Substitutions in a nanobody against a bacterial ABM domain-containing protein

A glutamate on a helix of the target, a bacterial ABM domain-containing protein, stood out in this site: three consecutive residues of the starting nanobody met it. Every structure and binding outcome I describe came from a computational prediction, and none was measured in an experiment.

The target had this sequence: MKPITMIVINWVKPGCEVEYRRWAEPVLDAMRHEPTFISTILHQDDEDSTRFMLYETWADRNDFFDIQMKKSYRLEYERILPGLLRAPREITFFEALRADFNFYT

The nanobody began with this one: QWQLVESGGGLVQAGGSLRLSCTASGFTFGLYEFGWYRQTAGNEREWVAFINFVDGTGYADSVKGRFTISRDNAKNTVYLQMNSLKPEDTAVYYCAAKPGRNISKIHWGQGTPVTVSS

Modelled complex:
Amino acid sequence: MKPITMIVINWVKPGCEVEYRRWAEPVLDAMRHEPTFISTILHQDDEDSTRFMLYETWADRNDFFDIQMKKSYRLEYERILPGLLRAPREITFFEALRADFNFYT
Amino acid sequence: QWQLVESGGGLVQAGGSLRLSCTASGFTFGLYEFGWYRQTAGNEREWVAFINFVDGTGYADSVKGRFTISRDNAKNTVYLQMNSLKPEDTAVYYCAAKPGRNISKIHWGQGTPVTVSS
């Protein structure tokens, strides 16, 4: 099992921010229950409300590309997403070397 | 090993149409996302159109409604149908492939020139 971390940048068209979240958040809600899911954080840029960033990690690189990207709950989101963007989605892949979390509430 | 070969460029009058083709080889077909970009002398490549692995499409505002991206997985080919062409569409057009595994780098074709005359 080889983990994968990614930074995903979505350059949303002005005025499509709410629609983007409406399509994206149900996918996030579903994927967090997958056996290989580790984490995701959805960010909105402080200076550009149309720029969104997902910081996400999965336990198994092959599972992510072969299974997770093909999950039925993702398909409509993936079909709609390019029409909401003003540029192609950017994805950069990383290997996680260390993770530290604090879950105070 | 992998290649992207564009064709279909040429000279056309304003208001005319062209269909660009991009044939991919050496790729595991269906796992790749494809785009068209264009470049004029002295400028960075400009995104034109994108098609993802489930045939979702996106377009730059300057071409939306005039250009259509599509793919034929049986022929390993991506198309750009360009209608209502304007002189401002004159550029070298590049096909790009973005693999979904192990590679973050865009793979580029050699480009096909398009000239739109008034």

Numbering runs sequentially along each chain, with no antibody scheme. That glutamate was the target's Glu78. From the binder's CDR2 loop, Asn52 hydrogen-bonded to its backbone, Phe53 lay against it and target Met69, and Val54 lay against it and target Arg79. Binder Trp47 and Phe50 covered the patch around target Pro88. Salt bridges joined binder Glu33, Asp61 and Arg101 to target Arg89, Lys13 and Asp66, respectively. Each variant was compared with the best design up to that point, which I will call the baseline.

The first variant, N52R, was predicted to bind much more weakly. The small asparagine had reached the backbone of target Glu78, and with arginine there the nanobody could not be placed reliably. A long, charged side chain may not fit so close to the helix.

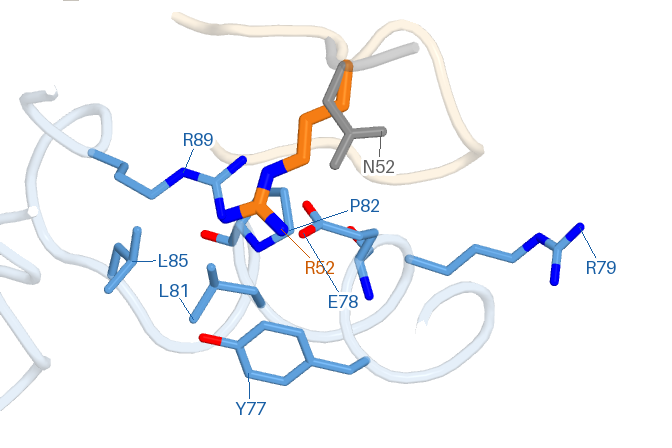
N52R overlaid on the earlier pose near target Glu78 and Pro82, with the old side chain gray, the new one orange and target residues blue. Dashes in these pictures mark polar contacts in a single prediction; some don't hold up in repeat predictions, and the text doesn't count them.

With N52I and G56Y together, the modelled interaction also got much weaker, and its geometry was uncertain. Isoleucine cannot make asparagine's side-chain hydrogen bond, and tyrosine added a ring where binder Gly56 had only grazed target Glu78, Arg79 and Pro82. Either could have been responsible.

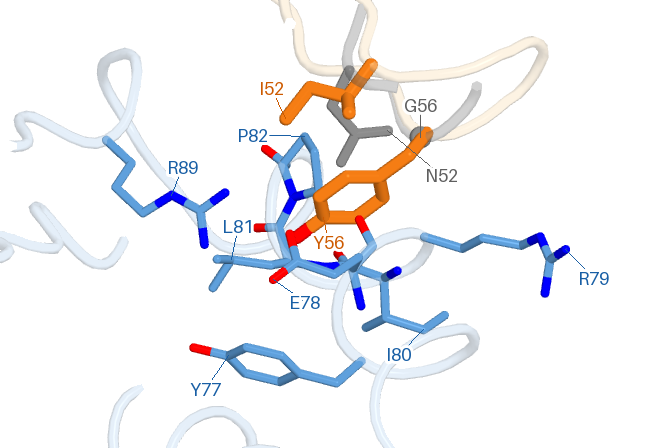
N52I and G56Y overlaid on the earlier pose, beside target Glu78, Arg79 and Pro82.

Pairing V54Q with R101H was predicted to weaken binding greatly, and no dependable arrangement emerged. Besides its salt bridge, binder Arg101 had hydrogen-bonded to target Asn62 and rested on Phe65. A shorter, mostly neutral histidine would struggle to do all that, although the loss of valine's packing may have mattered too.

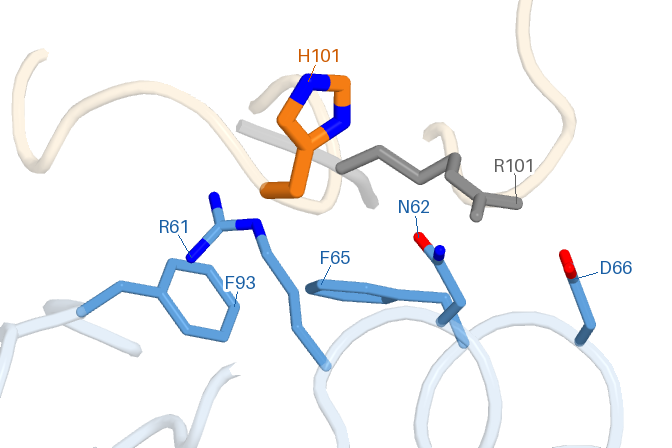
R101H with target Asn62, Phe65 and Asp66.

The variant carrying N52H and V54Q gave a far weaker modelled interaction. Both original side chains had met target Glu78, and both replacements were larger. Crowding was a possible cause, but the complex was too uncertain to show new contacts.

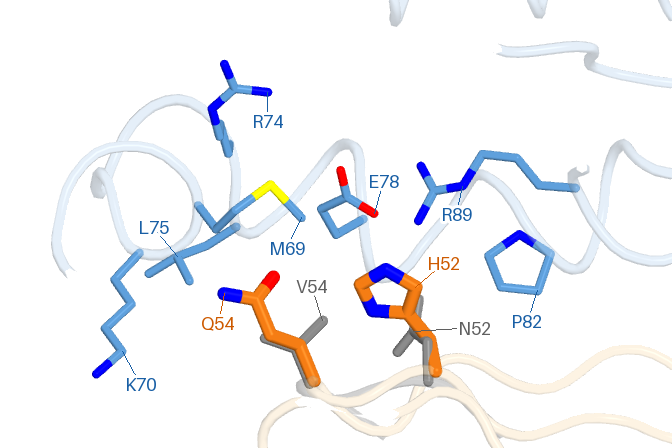
N52H and V54Q with target Leu75, Glu78 and Pro82.

Next came F53L with V54M, which weakened predicted binding. Leucine kept no steady hold where the phenyl ring had met target Met69 and Glu78. Methionine still touched target Glu78 but exchanged Arg79 for Leu75, and binder Glu33 lost its salt bridge. Staying hydrophobic was apparently not enough; shape seemed to count as well.

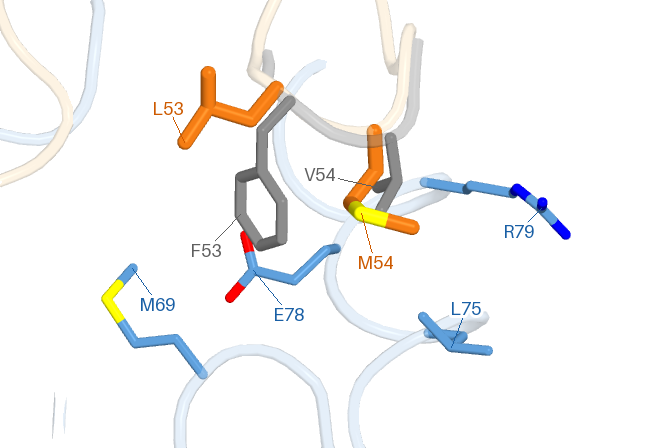
F53L and V54M with target Met69, Leu75, Glu78 and Arg79.

Two lysines, N52K and G56K, made the modelled interaction much weaker. You might expect positive charges to suit target Glu78, but binder Asn52 had bonded to its backbone, and the target's positive Arg79 was next door. With no trustworthy placement of the nanobody, bulk and charge both remained possible explanations.

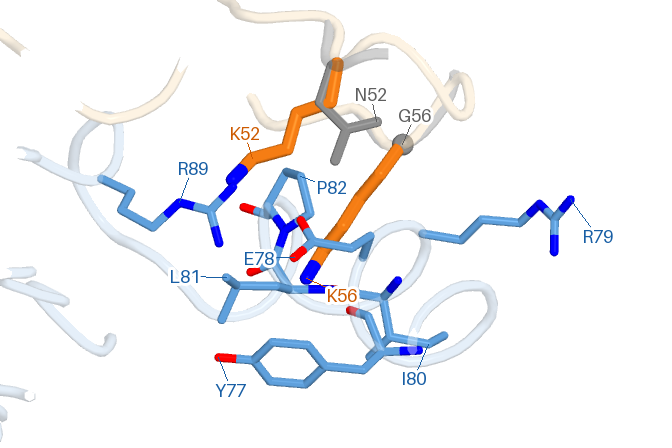
N52K and G56K overlaid on the earlier pose, near target Glu78 and Arg79.

A variant with F53M and R101G was predicted to bind more weakly. Methionine, like leucine, failed to keep the ring's contacts with target Met69 and Glu78. Glycine gave up the bonds to target Asn62 and Asp66 and merely brushed Phe65 and Phe93. The two losses could not be weighed separately.

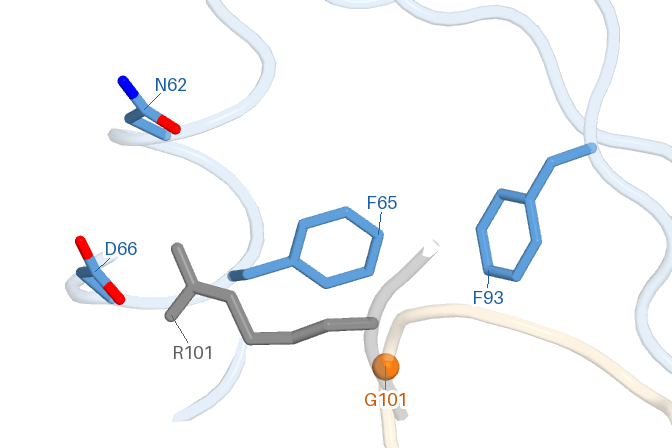
R101G with target Asn62, Phe65, Asp66 and Phe93.

When E33S was combined with G100R, the modelled interaction got weaker. Serine removed a negative charge from beside target Glu78, but also the salt bridge to Arg89. The new arginine lay against target Phe65 and hydrogen-bonded to its backbone, where glycine had hardly reached. Added contacts thus did not guarantee a gain.

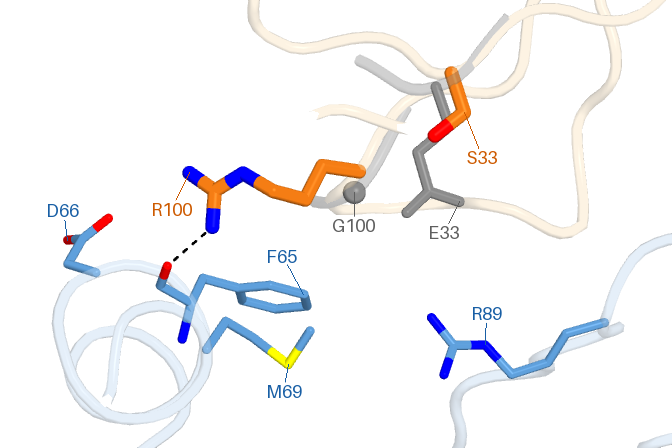
E33S and G100R with target Phe65, Asp66, Met69 and Arg89.

The single substitution F53Y was predicted to strengthen binding. Tyrosine kept the ring against target Met69 and Glu78 and added a hydrogen bond to the Met69 backbone. Its hydroxyl probably helped by finding a partner without sacrificing the packing. This variant became the baseline.

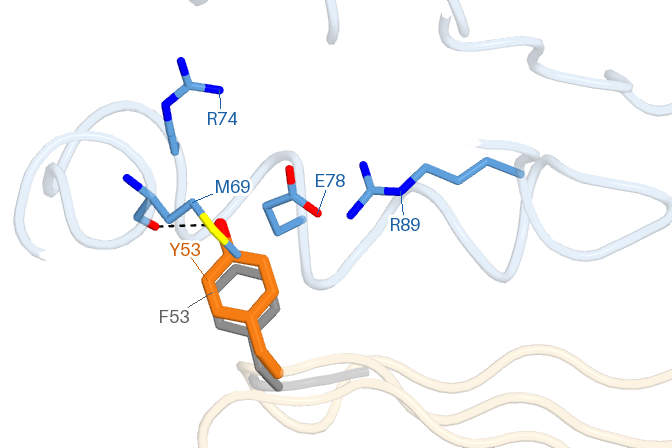
F53Y with target Met69, Arg74 and Glu78.

On that background, G56M made the modelled interaction far weaker and left no reliable docking. Here the binder's glycine was replaced alone, so this change was sufficient to do the damage. I infer that a large side chain had no room against the target helix, or that the loop needed glycine's backbone freedom.

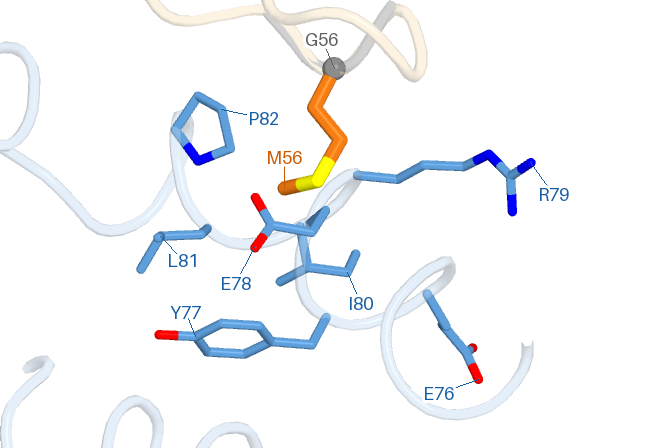
G56M overlaid on the earlier pose, beside target Glu78, Arg79 and Pro82.

G56R with R101W was likewise predicted to bind much more weakly, with no settled arrangement. Tryptophan could not preserve the salt bridge to target Asp66, but another large residue in place of binder Gly56 might have been enough by itself.

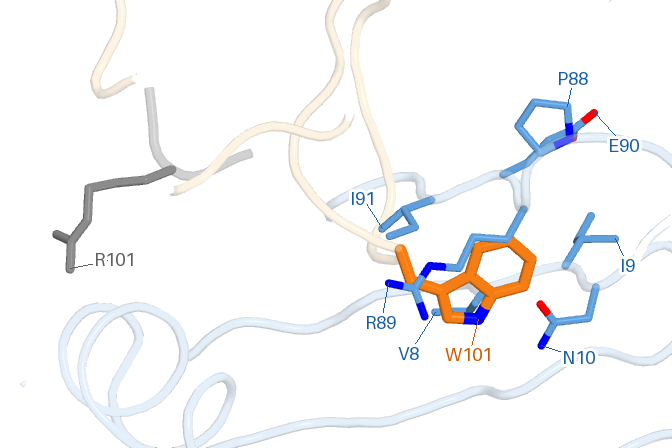
R101W overlaid on the earlier pose, with target Asn10, Arg89 and Ile91.

At a neighbouring glycine, G58R sharply weakened predicted binding. Binder Gly58 had just skimmed target Pro82 and Gly83, and the arginine variant could not be positioned with confidence. That light contact may have marked a close approach with little space to fill.

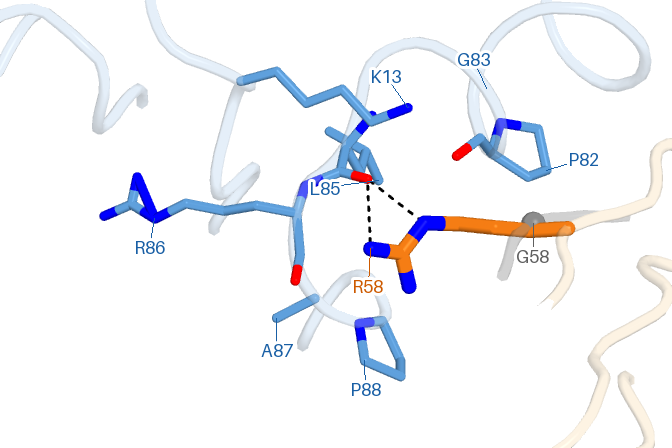
G58R with target Pro82, Gly83 and Arg86.

Y59K left the modelled interaction essentially unchanged, and the baseline stayed. The tyrosine had only a glancing contact with target Lys13, and the lysine made no lasting one, so there was probably little to lose. Binder Lys64 no longer sat near the like charge of target Lys13, without evident benefit.

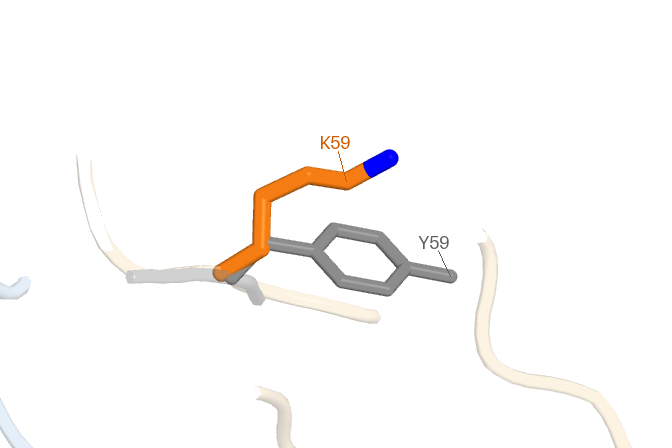
Y59K, with no target residue near enough to be drawn.

In the CDR3 loop, P99K was predicted to weaken binding. Proline had rested against target Phe93, whereas lysine found no steady partner. Binder Leu31 and Ile103 gained contacts with target Met69 and Phe93, respectively, but these apparently did not make up for proline's packing or its restraint on the loop.

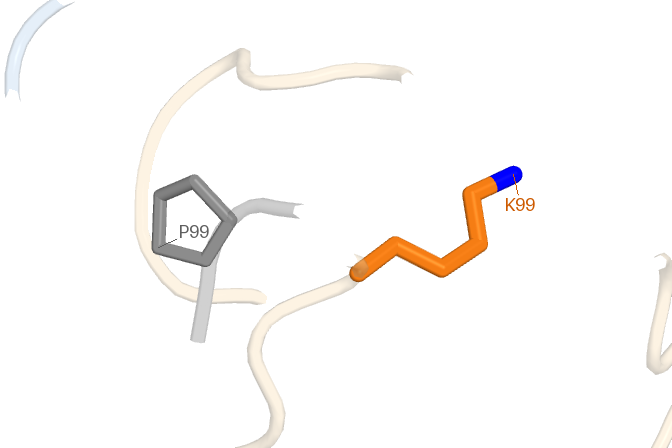
P99K with the old binder overlaid on the new pose and no target residue near enough to be drawn.

With K98R and S104N, the modelled interaction got stronger. The lysine had scarcely reached target Pro88 and Arg89, but arginine hydrogen-bonded to the backbone of Arg89 and Ile91. Asparagine, replacing a serine with no stable contact, met target Thr92 and bonded to the backbone of Phe93. Binder Asn102 also gained a hydrogen bond to target Arg61 as binder Arg101 lost one. The target strand seemed to offer free backbone groups to polar side chains, though neither substitution was tested alone. Both joined Tyr53 in the baseline.

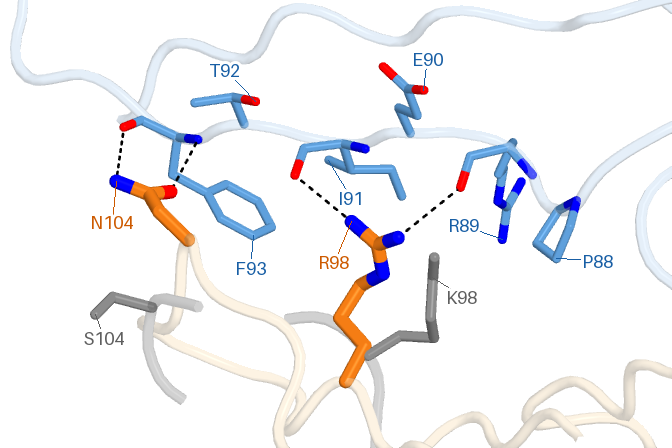
K98R and S104N with target Arg89, Ile91, Thr92 and Phe93.

V54K was predicted to bind far more weakly. Like methionine earlier, lysine lay against target Leu75 and Glu78 and gave up Arg79. A compact, branched valine presumably fitted this spot better than longer chains, and a positive charge near target Arg79 may have added to the cost.

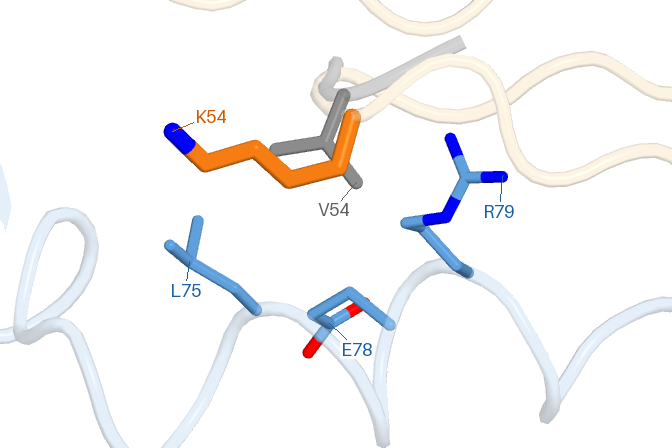
V54K with target Leu75, Glu78 and Arg79.

T57A together with G100I strengthened the modelled interaction. Alanine grazed target Arg79, Pro82 and Gly83 as threonine had, while isoleucine settled against Met69 where glycine had made no steady contact. Binder Ile103 gained packing with target Ile91, and the backbone of binder Tyr59 bonded to target Lys13. There were costs: binder Glu33, Phe50 and Arg98 lost their links to target Arg89, Pro82 and Ile91, respectively, and binder Arg101 came near the positive target Arg61. The extra hydrophobic packing plausibly outweighed these, but the credit belonged to the pair, and both were carried forward.

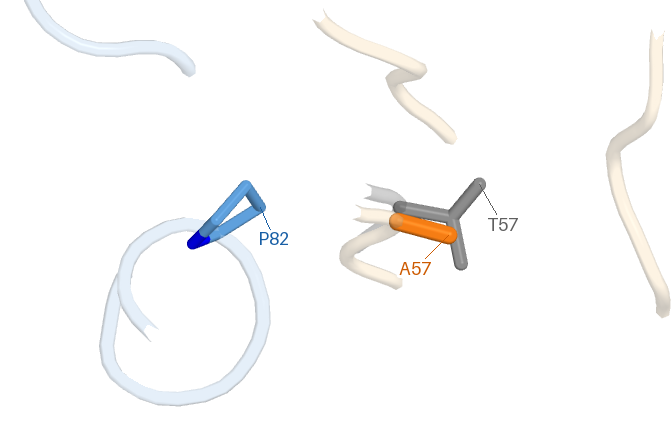
T57A with target Pro82.

F34Y with P99D made no appreciable difference to predicted binding, and neither was kept. Neither position held the target before or after, and contacts elsewhere shifted in both directions. Binder Pro99 had by then lost its contact with target Phe93, which may be why it could be replaced here.

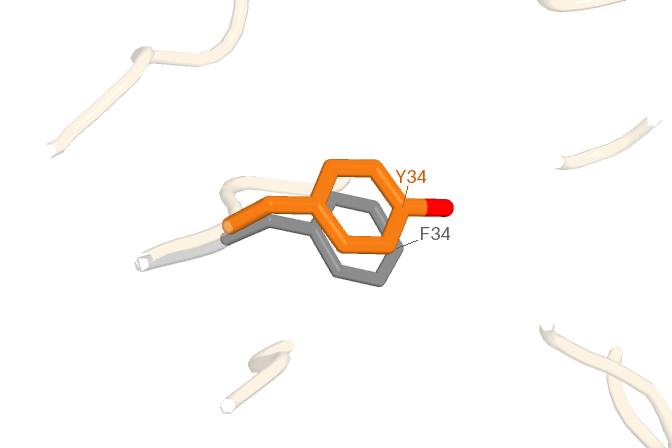
F34Y, with no target residue near enough to be drawn.

G58F made the modelled interaction much weaker. The ring did lie against target Pro82, which glycine had only skimmed, but target Lys13 lost both its hydrogen bond to binder Tyr59 and its salt bridge to binder Asp61. The added bulk probably pushed this stretch away, a reading that also fitted G58R.

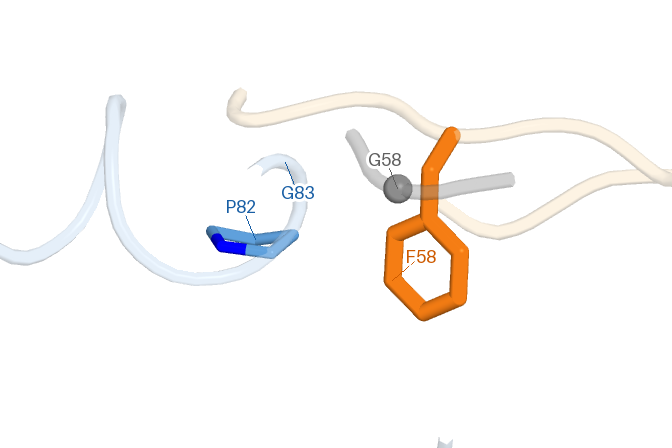
G58F with target Pro82 and Gly83.

The best design overall therefore carried F53Y, T57A, K98R, G100I and S104N. It was predicted to bind much more tightly than the starting nanobody, with a confidently modelled interface.

Its sequence was: QWQLVESGGGLVQAGGSLRLSCTASGFTFGLYEFGWYRQTAGNEREWVAFINYVDGAGYADSVKGRFTISRDNAKNTVYLQMNSLKPEDTAVYYCAARPIRNINKIHWGQGTPVTVSS

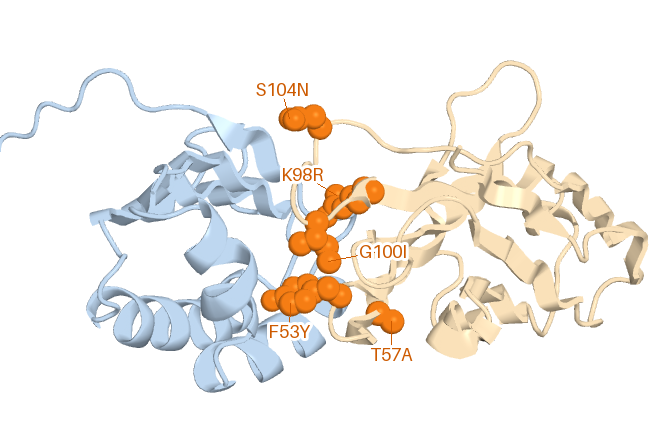
The final complex, with the target pale blue, the binder pale orange and side chains that differ from the start as orange spheres.

So what did this target want from a binder? Against its Glu78 helix, the predictions favored a close-fitting CDR2: a small hydrogen-bonding Asn52, a compact Val54, and a Tyr53 that both packed and bonded to the target's Met69 backbone. Binder Trp47 and Phe50, never varied, supplied aromatic cover for target Pro88, while binder Tyr59 and Asp61 held target Lys13.

In CDR3, where the evidence came mostly from paired substitutions, they favored polar Arg98 and Asn104 near the target's strand, hydrophobic Ile100 and Ile103 against target Met69, Ile91 and Phe93, and Arg101 kept opposite target Asp66. They argued against trading the binder's ring at position 53 for an aliphatic chain, and most strongly against long side chains at its positions 52 and 54 or bulky ones in place of Gly56 and Gly58.